The starting design is a 66-residue minibinder that lays its first and third helices against a TerD domain-containing protein. The structures are predicted, and every binding outcome is computed from them rather than measured.

Target sequence: MSVNLVKGQKISLSKEVNGLEKVVVGLGWDAAKKGLFGRTHDIDCDASAIVLSNEDKYMDVIYYGSRRSSDGCILHHGDNLTGDGDGDDEQITVDLKNMPENVGKIVFVVNIYACNARKQDFGMIKNAFIRIVDQSSKNEICRYNLSDNYAGKTAMIFGELYKKNNEWKFNAIGTGTTDKSISELTENYR

Starting binder: QPHRYPNSADYPRFQRLVLAVDRGESDGVQEELDAMIEEFAADPLFAADLRKLRRLHQEAMREAAQ

Backbone model:
């Protein structure tokens, strides 16, 4: 049975699933009908994974333009979701078992593409969530539904996988920011 | 290095191209996108945003031709 997380809650994935090797991080959202005011585009949200060292230093970013980490442990599947019925807009696979020892944290973020030009923000988004799925069993381990008011925010930090005492844990974050691109988001961790 | 990193003065160029693509404009759009991708190749994250806009432009042009 999946654990429903609240903002700021942490969970040990290693204690929830014995022998956990790989997870699928599913991210999803629904667009509100705000694009009718002279803009013709639906809101284009992009999910990314920012990789940090054990000292919280920027190492890498996995996103639509570079979908595989150099070590092969993180794979972005793009926005090409197929018929699973769970409503994920994007999925990122993480190989926890083979993760290099110098990786301490993986931060999952979402930004609105071209948000400034299109005058879009997360006030136009509803039902945002992040969920962690055991890849081998396909069972959902935990889920965090982001319920705060994100009007005026152009990016969101959904949550993070982090290593503590040789255990992989998940932290439900749910913080909105004013970053306008993945480049701006990664600068916060440099 | 291919050319240079973007600064705050370069974002209005990107914003103008987003609006041009969103309006379905074609004159010079592909050429400007190609030039900017080369100009900013030293910043792979900004270059990727430009490549995404180029894909969107090409999709819009294909739809307009139908």
């Amino acid at each position: 049975m999946s654990v429903n997380l609240v903002k700021g809650q942490k969970i040990s994935l290693s204690k929830e699933v014995n022998g956990l090797e790989k997870v699928v991080v599913g991210l999803g959202w629904d667009a509100a009908k705000k694009g009718l005011f002279g803009r013709t585009h639906d809101i284009d949200c992009d999910a990314s994974a920012i990789v940090l060292s054990n000292e919280d230093k920027y190492m890498d970013v996995i996103y639509y333009g570079s979908r595989r980490s150099s070590d092969g442990c993180i794979l972005h599947h793009g926005d090409n979701l197929t018929g699973d019925g769970d409503g994920d807009d994007e999925q990122i696979t993480v190989d926890l078992k083979n993760m290099p020892e110098n990786v301490g944290k993986i931060v999952f973020v979402v930004n609105i593409y071209a948000c400034n030009a299109r005058k879009q923000d997360f006030g136009m988004i509803k039902n945002a969530f992040i969920r962690i799925v055991d890849q081998s069993s396909k069972n959902e381990i935990c889920r965090y539904n982001l319920s705060d008011n994100y009007a005026g925010k152009t990016a969101m930090i959904f949550g993070e996988l982090y290593k503590k005492n040789n255990e992989w844990k998940f932290n439900a974050i749910g913080t909105g920011t004013t970053d306008k691109s993945i480049s701006e988001l990664t600068e916060n961790y440099r | 290095q291919p050319h240079r990193y973007p600064n705050s003065a370069d974002y209005p160029r990107f914003q103008r191209l987003v609006l041009a693509v969103d309006r379905g404009e074609s004159d010079g759009v592909q050429e400007e996108l190609d030039a900017m991708i080369e100009e900013f190749a030293a910043d792979p994250l900004f270059a990727a945003d430009l490549r995404k806009l180029r894909r969107l432009h090409q999709e819009a042009m294909r739809e307009a031709a139908q």

From the binder's first helix, Phe14, Gln15, Val18 and Asp22 meet target Tyr113, Ala114, Ala117, Arg118 and His41. From its third, Leu45, Ala48, Asp49, Lys52 and Leu53 cover a surface running from target Ile182, past Tyr63, Tyr64 and Tyr113, to Asp44 and Asp46. This design is the first running best.

## Mutant 1: F14Y and V18L

In the binder's first helix, Phe14 rests on target Tyr113, and Val18 on Ala114, Ala117 and Arg118. The mutant's predicted affinity is far lower than that of the running best. No reliable pose emerges. Both side chains grow, so crowding is plausible, though either could be responsible.

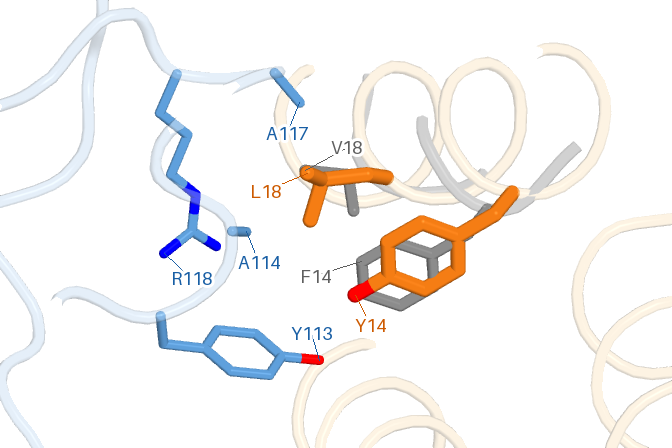
V18L and F14Y laid onto the earlier pose near target Tyr113, Ala114, Ala117 and Arg118, with old side chains gray, new ones orange and target residues blue. Throughout, dashed lines are the polar contacts of just the one model drawn; only those that persist from model to model count as bonds in the text.

## Mutant 2: L19M and D49E

Binder Leu19 grazes target Ala117, while Asp49 hydrogen-bonds to Tyr64 and lies against Tyr113, with a backbone hydrogen bond there. With these changes, predicted affinity falls. The binder's placement becomes uncertain. The longer glutamate may miss Tyr64, but its effect cannot be separated from the methionine's.

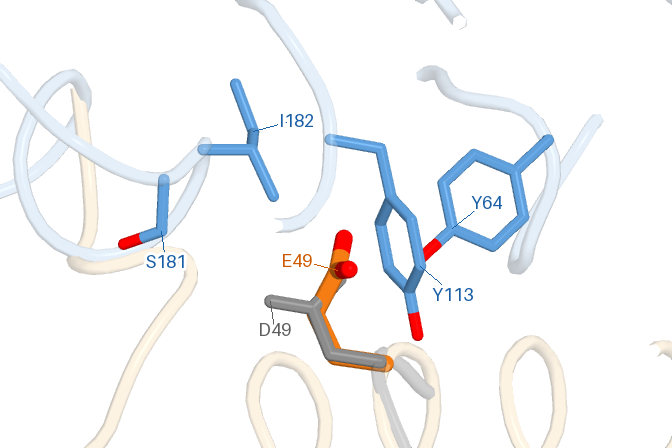
D49E laid onto the earlier pose near target Tyr64 and Tyr113.

## Mutant 3: Q15T and E63R

Binder Gln15 sits against target Ala117; Glu63, late in the third helix, has no lasting contact. Together the changes produce tighter predicted binding, and both are carried forward. Thr15 still meets Ala117, Arg63 stays clear of the target, and Phe14 leaves Tyr113. These contacts do not explain the gain.

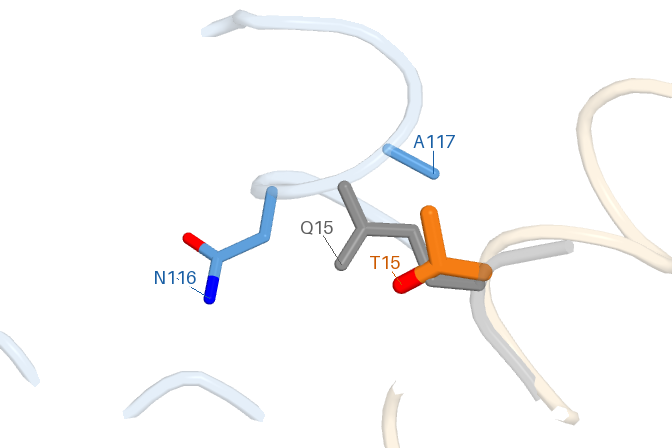
Q15T beside target Asn116 and Ala117.

## Mutant 4: A48R and D49E

Binder Ala48 lies against target Tyr63, and Asp49 engages Tyr64 and Tyr113. The predicted outlook for binding is negative. Arg48 adds a hydrogen bond to Tyr63 and binder Arg55 reaches Tyr64, but Glu49 holds only Tyr113. The lost hydrogen bond to Tyr64, or the arginine's bulk, may outweigh the additions.

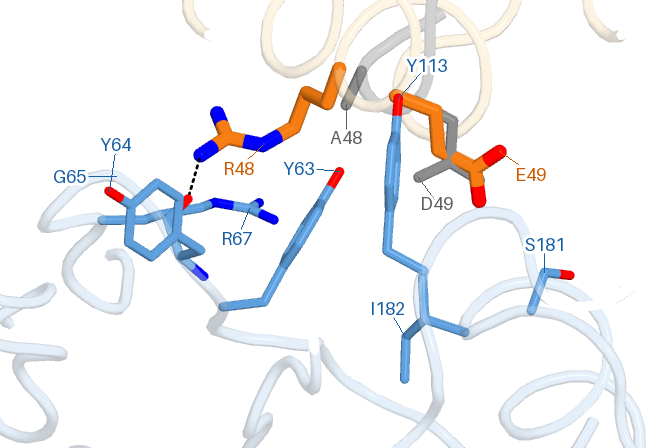
A48R and D49E near target Tyr63, Tyr64 and Tyr113.

## Mutant 5: V18A, L45F and K52R

Binder Val18 covers target Ala114 and Ala117, and Leu45 touches Tyr63, Ile182 and Ser183. Lys52 forms salt bridges with Asp44 and Asp46 while lying along Tyr64 and Tyr113. The net result is much poorer predicted binding, without a dependable pose. Alanine offers less packing surface and arginine reshapes the charged tip, but no single change can be blamed.

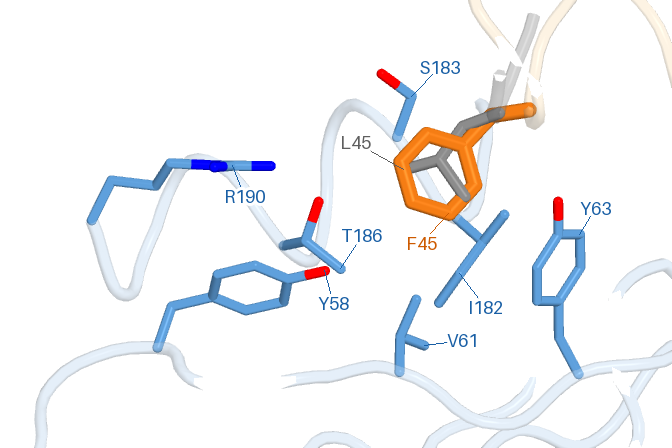
L45F among target Val61, Tyr63, Ile182 and Ser183.

## Mutant 6: K52V

This change replaces only the binder lysine that pairs with target Asp44 and Asp46. The prediction is that binding is sharply down, and the complex has no settled arrangement. Short, uncharged valine cannot form salt bridges, which suggests that the lysine's reach and charge anchor the interface.

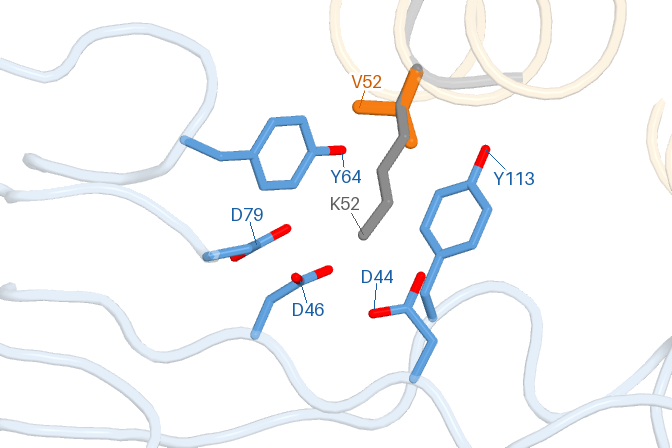
K52V laid onto the earlier pose near target Asp44, Asp46, Tyr64 and Tyr113.

## Mutant 7: D22Y and K52R

Binder Asp22 touches target His41 and forms a salt bridge with Arg118; Lys52 serves the target's aspartate pair. Compared with the running best, modelled affinity is far lower. No trustworthy pose results. Tyrosine gives up the charge that complements Arg118, and arginine, although positive, may fit less well than lysine.

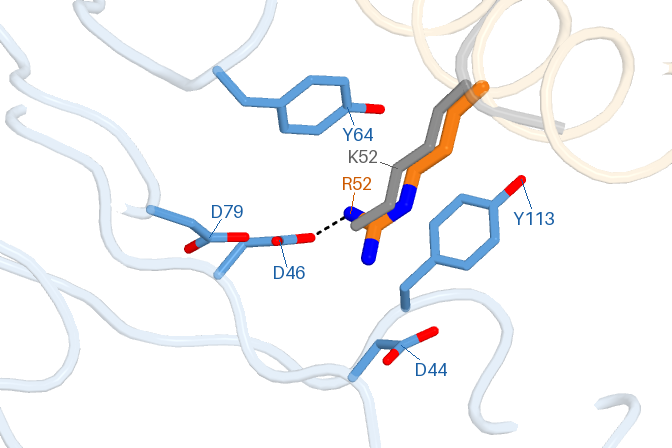
K52R near target Asp44, Asp46, Tyr64 and Tyr113.

## Mutant 8: L45H and K52Y

Binder Leu45 nestles by target Tyr63 and Ile182, and Lys52 pairs with Asp44 and Asp46. With these changes, expected affinity drops steeply. The model cannot place the binder reliably. Losing the lysine's charge could suffice, and histidine also brings polarity to a largely hydrophobic patch.

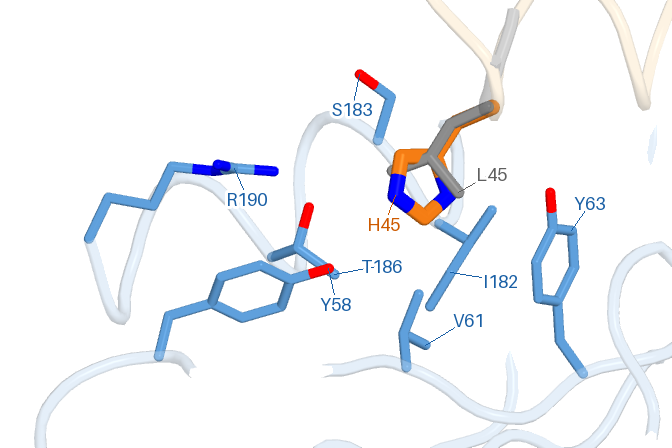
L45H laid onto the earlier pose near target Val61, Tyr63 and Ile182.

## Mutant 9: L45K and K52P

The same binder residues change, Leu45 beside target Ile182 and Lys52 beside the aspartates. The pair produces much looser predicted binding, with no convincing pose. Proline removes the salt-bridging group and probably distorts the third helix, while a lysine at 45 would put charge against nonpolar surface.

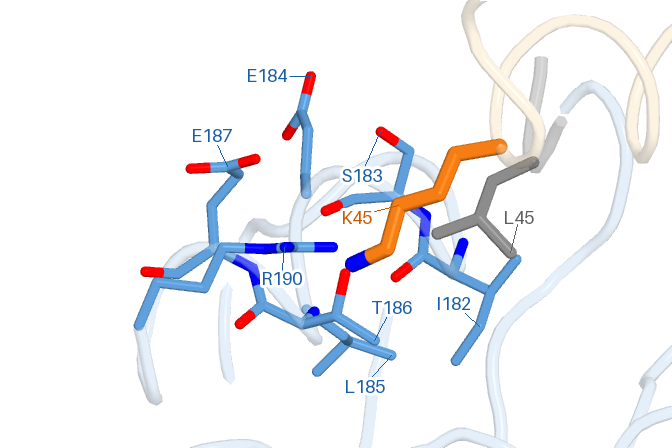
L45K laid onto the earlier pose near target Ile182, Ser183 and Thr186.

## Mutant 10: Y5K, D22F and D49L

Binder Tyr5 lies in a loop without steady target contact, Asp22 pairs with target Arg118, and Asp49 bonds to Tyr64. The computed outlook is strongly negative, and the pose is unresolved. Hydrophobic replacements for both aspartates can supply neither the salt bridge nor the side-chain hydrogen bond, a likely cause.

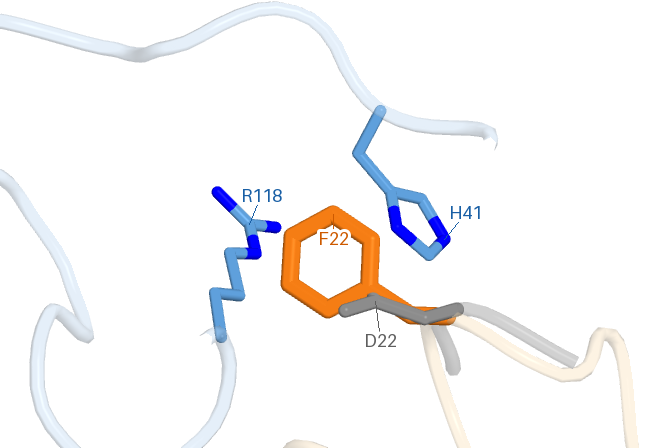
D22F laid onto the earlier pose near target His41 and Arg118.

## Mutant 11: L19F, A48L and K52P

Binder Leu19 brushes target Ala117, Ala48 meets Tyr63, and Lys52 holds Asp44 and Asp46. Overall, predicted binding is far poorer. No stable placement is found. Proline in place of the lysine could account for this, so little is learned about the two larger hydrophobic residues.

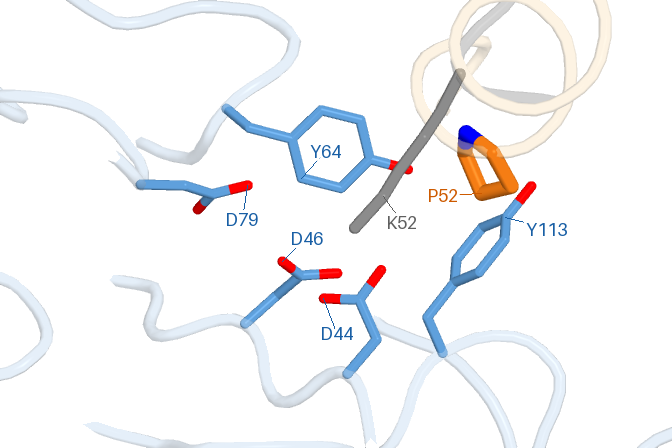
K52P laid onto the earlier pose near target Asp44, Asp46, Tyr64 and Tyr113.

## Mutant 12: L19E, P44K and A48S

Binder Leu19 and Pro44 only skim target Ala117 and Tyr63, respectively, while Ala48 rests on Tyr63. Here predicted binding is up, and all three changes are retained. Glu19 and Lys44 remain peripheral. Ser48 keeps the packing and adds a hydrogen bond to Tyr63 and a backbone one to Tyr64. A small hydroxyl side chain plausibly suits this spot, though it is not tested alone.

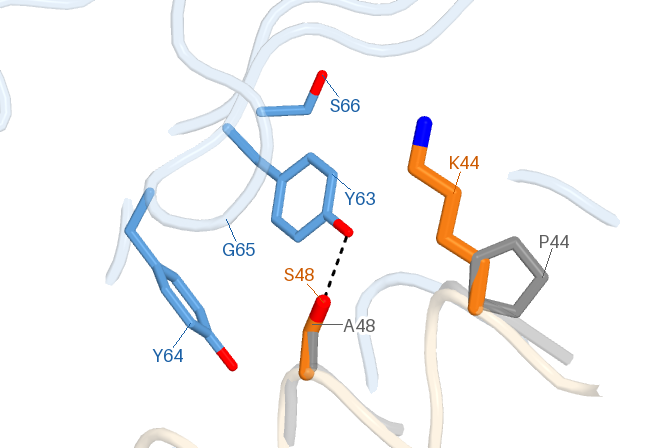
A48S and P44K near target Tyr63, Tyr64, Gly65 and Ser66.

## Mutant 13: L45F

In the running best, binder Leu45 contacts target Val61, Tyr63, Ile182 and Ser183. The mutant's predicted affinity is higher, and it becomes the running best. Phe45 keeps the same partners, probably filling the patch more fully, although binder Asp22 loses His41 and Ser48 its bond to Tyr64. The decline in mutant 5 therefore more likely arose from the accompanying changes.

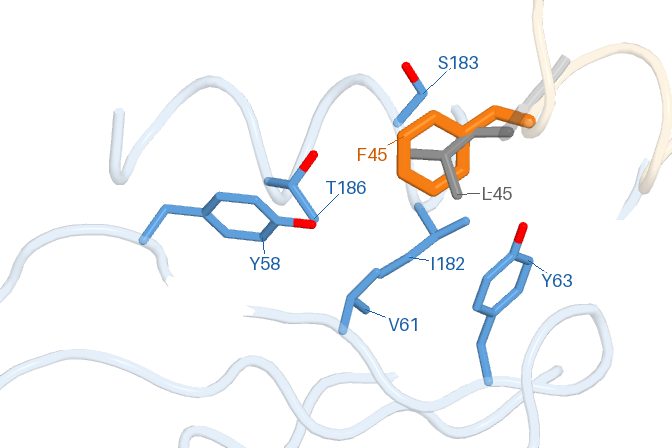
L45F against target Val61, Tyr63, Ile182 and Ser183.

## Mutant 14: T15E and A60R

Binder Thr15 touches target Ala117, and Ala60 makes no persistent contact. With these changes, predicted affinity stays about where it was, and neither is kept. Glu15 still lies on Ala117, Arg60 finds no partner, and Phe14 returns to Tyr113. Neither new charge appears to be used.

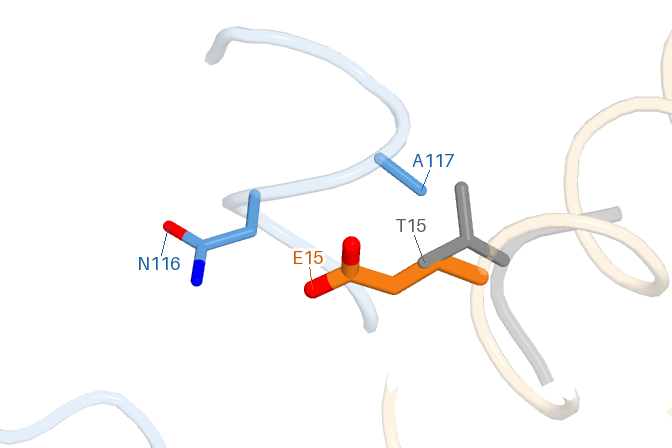
T15E beside target Asn116 and Ala117.

## Mutant 15: T15D and D49E

Binder Thr15 lies on target Ala117, and Asp49 engages Tyr64 and Tyr113. The combination produces tighter predicted binding and is carried forward. Asp15 adds a hydrogen bond to Asn116, Asp22 regains His41, and Glu49 keeps Tyr113 but loses Tyr64. Since D49E also appears in two weaker mutants, the short aspartate at 15 is the likelier source of the gain, though this is an inference.

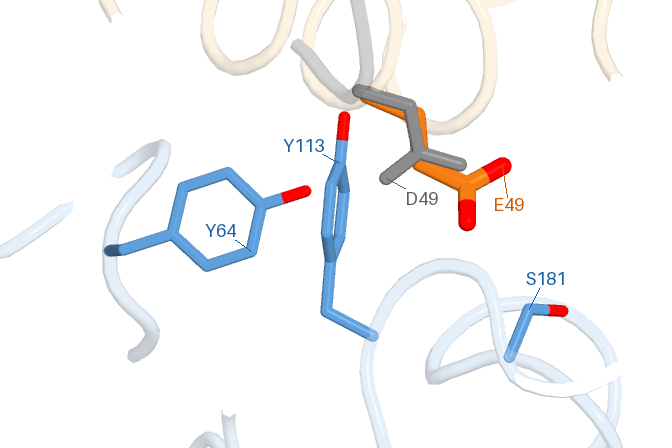
D49E near target Tyr64, Tyr113 and Ser181.

## Mutant 16: V18L and D22T

Binder Val18 fits against target Ala114, Ala117 and Arg118, while Asp22 meets His41 and pairs with Arg118. The predicted outlook is strongly negative. Leu18 retains only Arg118, Thr22 trades the salt bridge for a hydrogen bond to His41, and Asp15 loses Asn116 and Ala117. Leucine may lift the first helix away, compounding the lost charge.

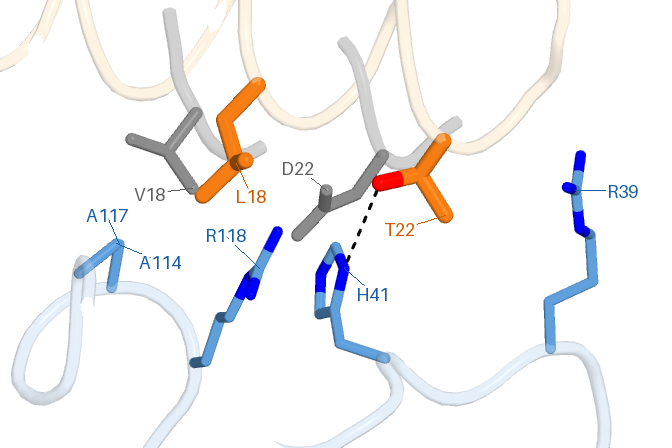
V18L and D22T near target His41, Ala114, Ala117 and Arg118.

## Mutant 17: K52H

Binder Lys52 still bridges target Asp44 and Asp46 beside Tyr64 and Tyr113. The upshot is poorer predicted binding. His52 keeps both tyrosines and hydrogen-bonds to Asp44, but the salt bridges vanish and Asp22 slips from His41. Shorter and mostly neutral, histidine seems only a partial substitute.

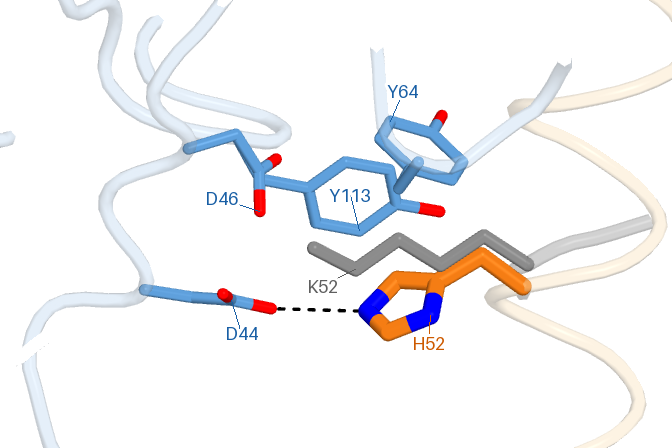
K52H near target Asp44, Asp46, Tyr64 and Tyr113.

## What the target asks of a binder

The best design is mutant 15, with a confidently modelled interface and far better predicted binding than the start. It carries Q15D, L19E, P44K, L45F, A48S, D49E and E63R.

Final binder: QPHRYPNSADYPRFDRLVEAVDRGESDGVQEELDAMIEEFAADKFFASELRKLRRLHQEAMRRAAQ

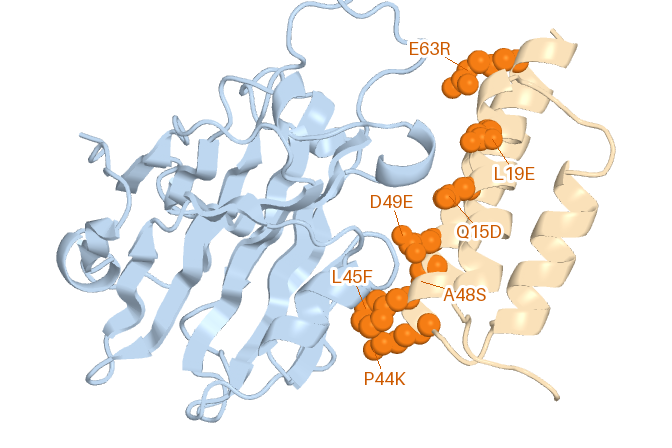
The final complex, with the target pale blue, the binder pale orange and side chains that differ from the start as orange spheres.

On the binder's third helix, the predictions favor lysine at 52, facing target Asp44 and Asp46; every mutant that replaces it fares worse. They favor a large hydrophobic ring at 45, against Val61, Tyr63 and Ile182, and a small hydrogen-bonding residue at 48, beside Tyr63. Position 49 accommodates aspartate or glutamate and, with Leu53 and Leu56, engages target Tyr113.

On the first helix, they favor aspartate at 15 for target Asn116, compact valine at 18 over Ala114 and Ala117, and an acid at 22 for Arg118. They argue against proline in the middle of the third helix, resizing position 18, removing the charge at 22, and polar residues at 45, although these cautions all rest on mutants with several changes.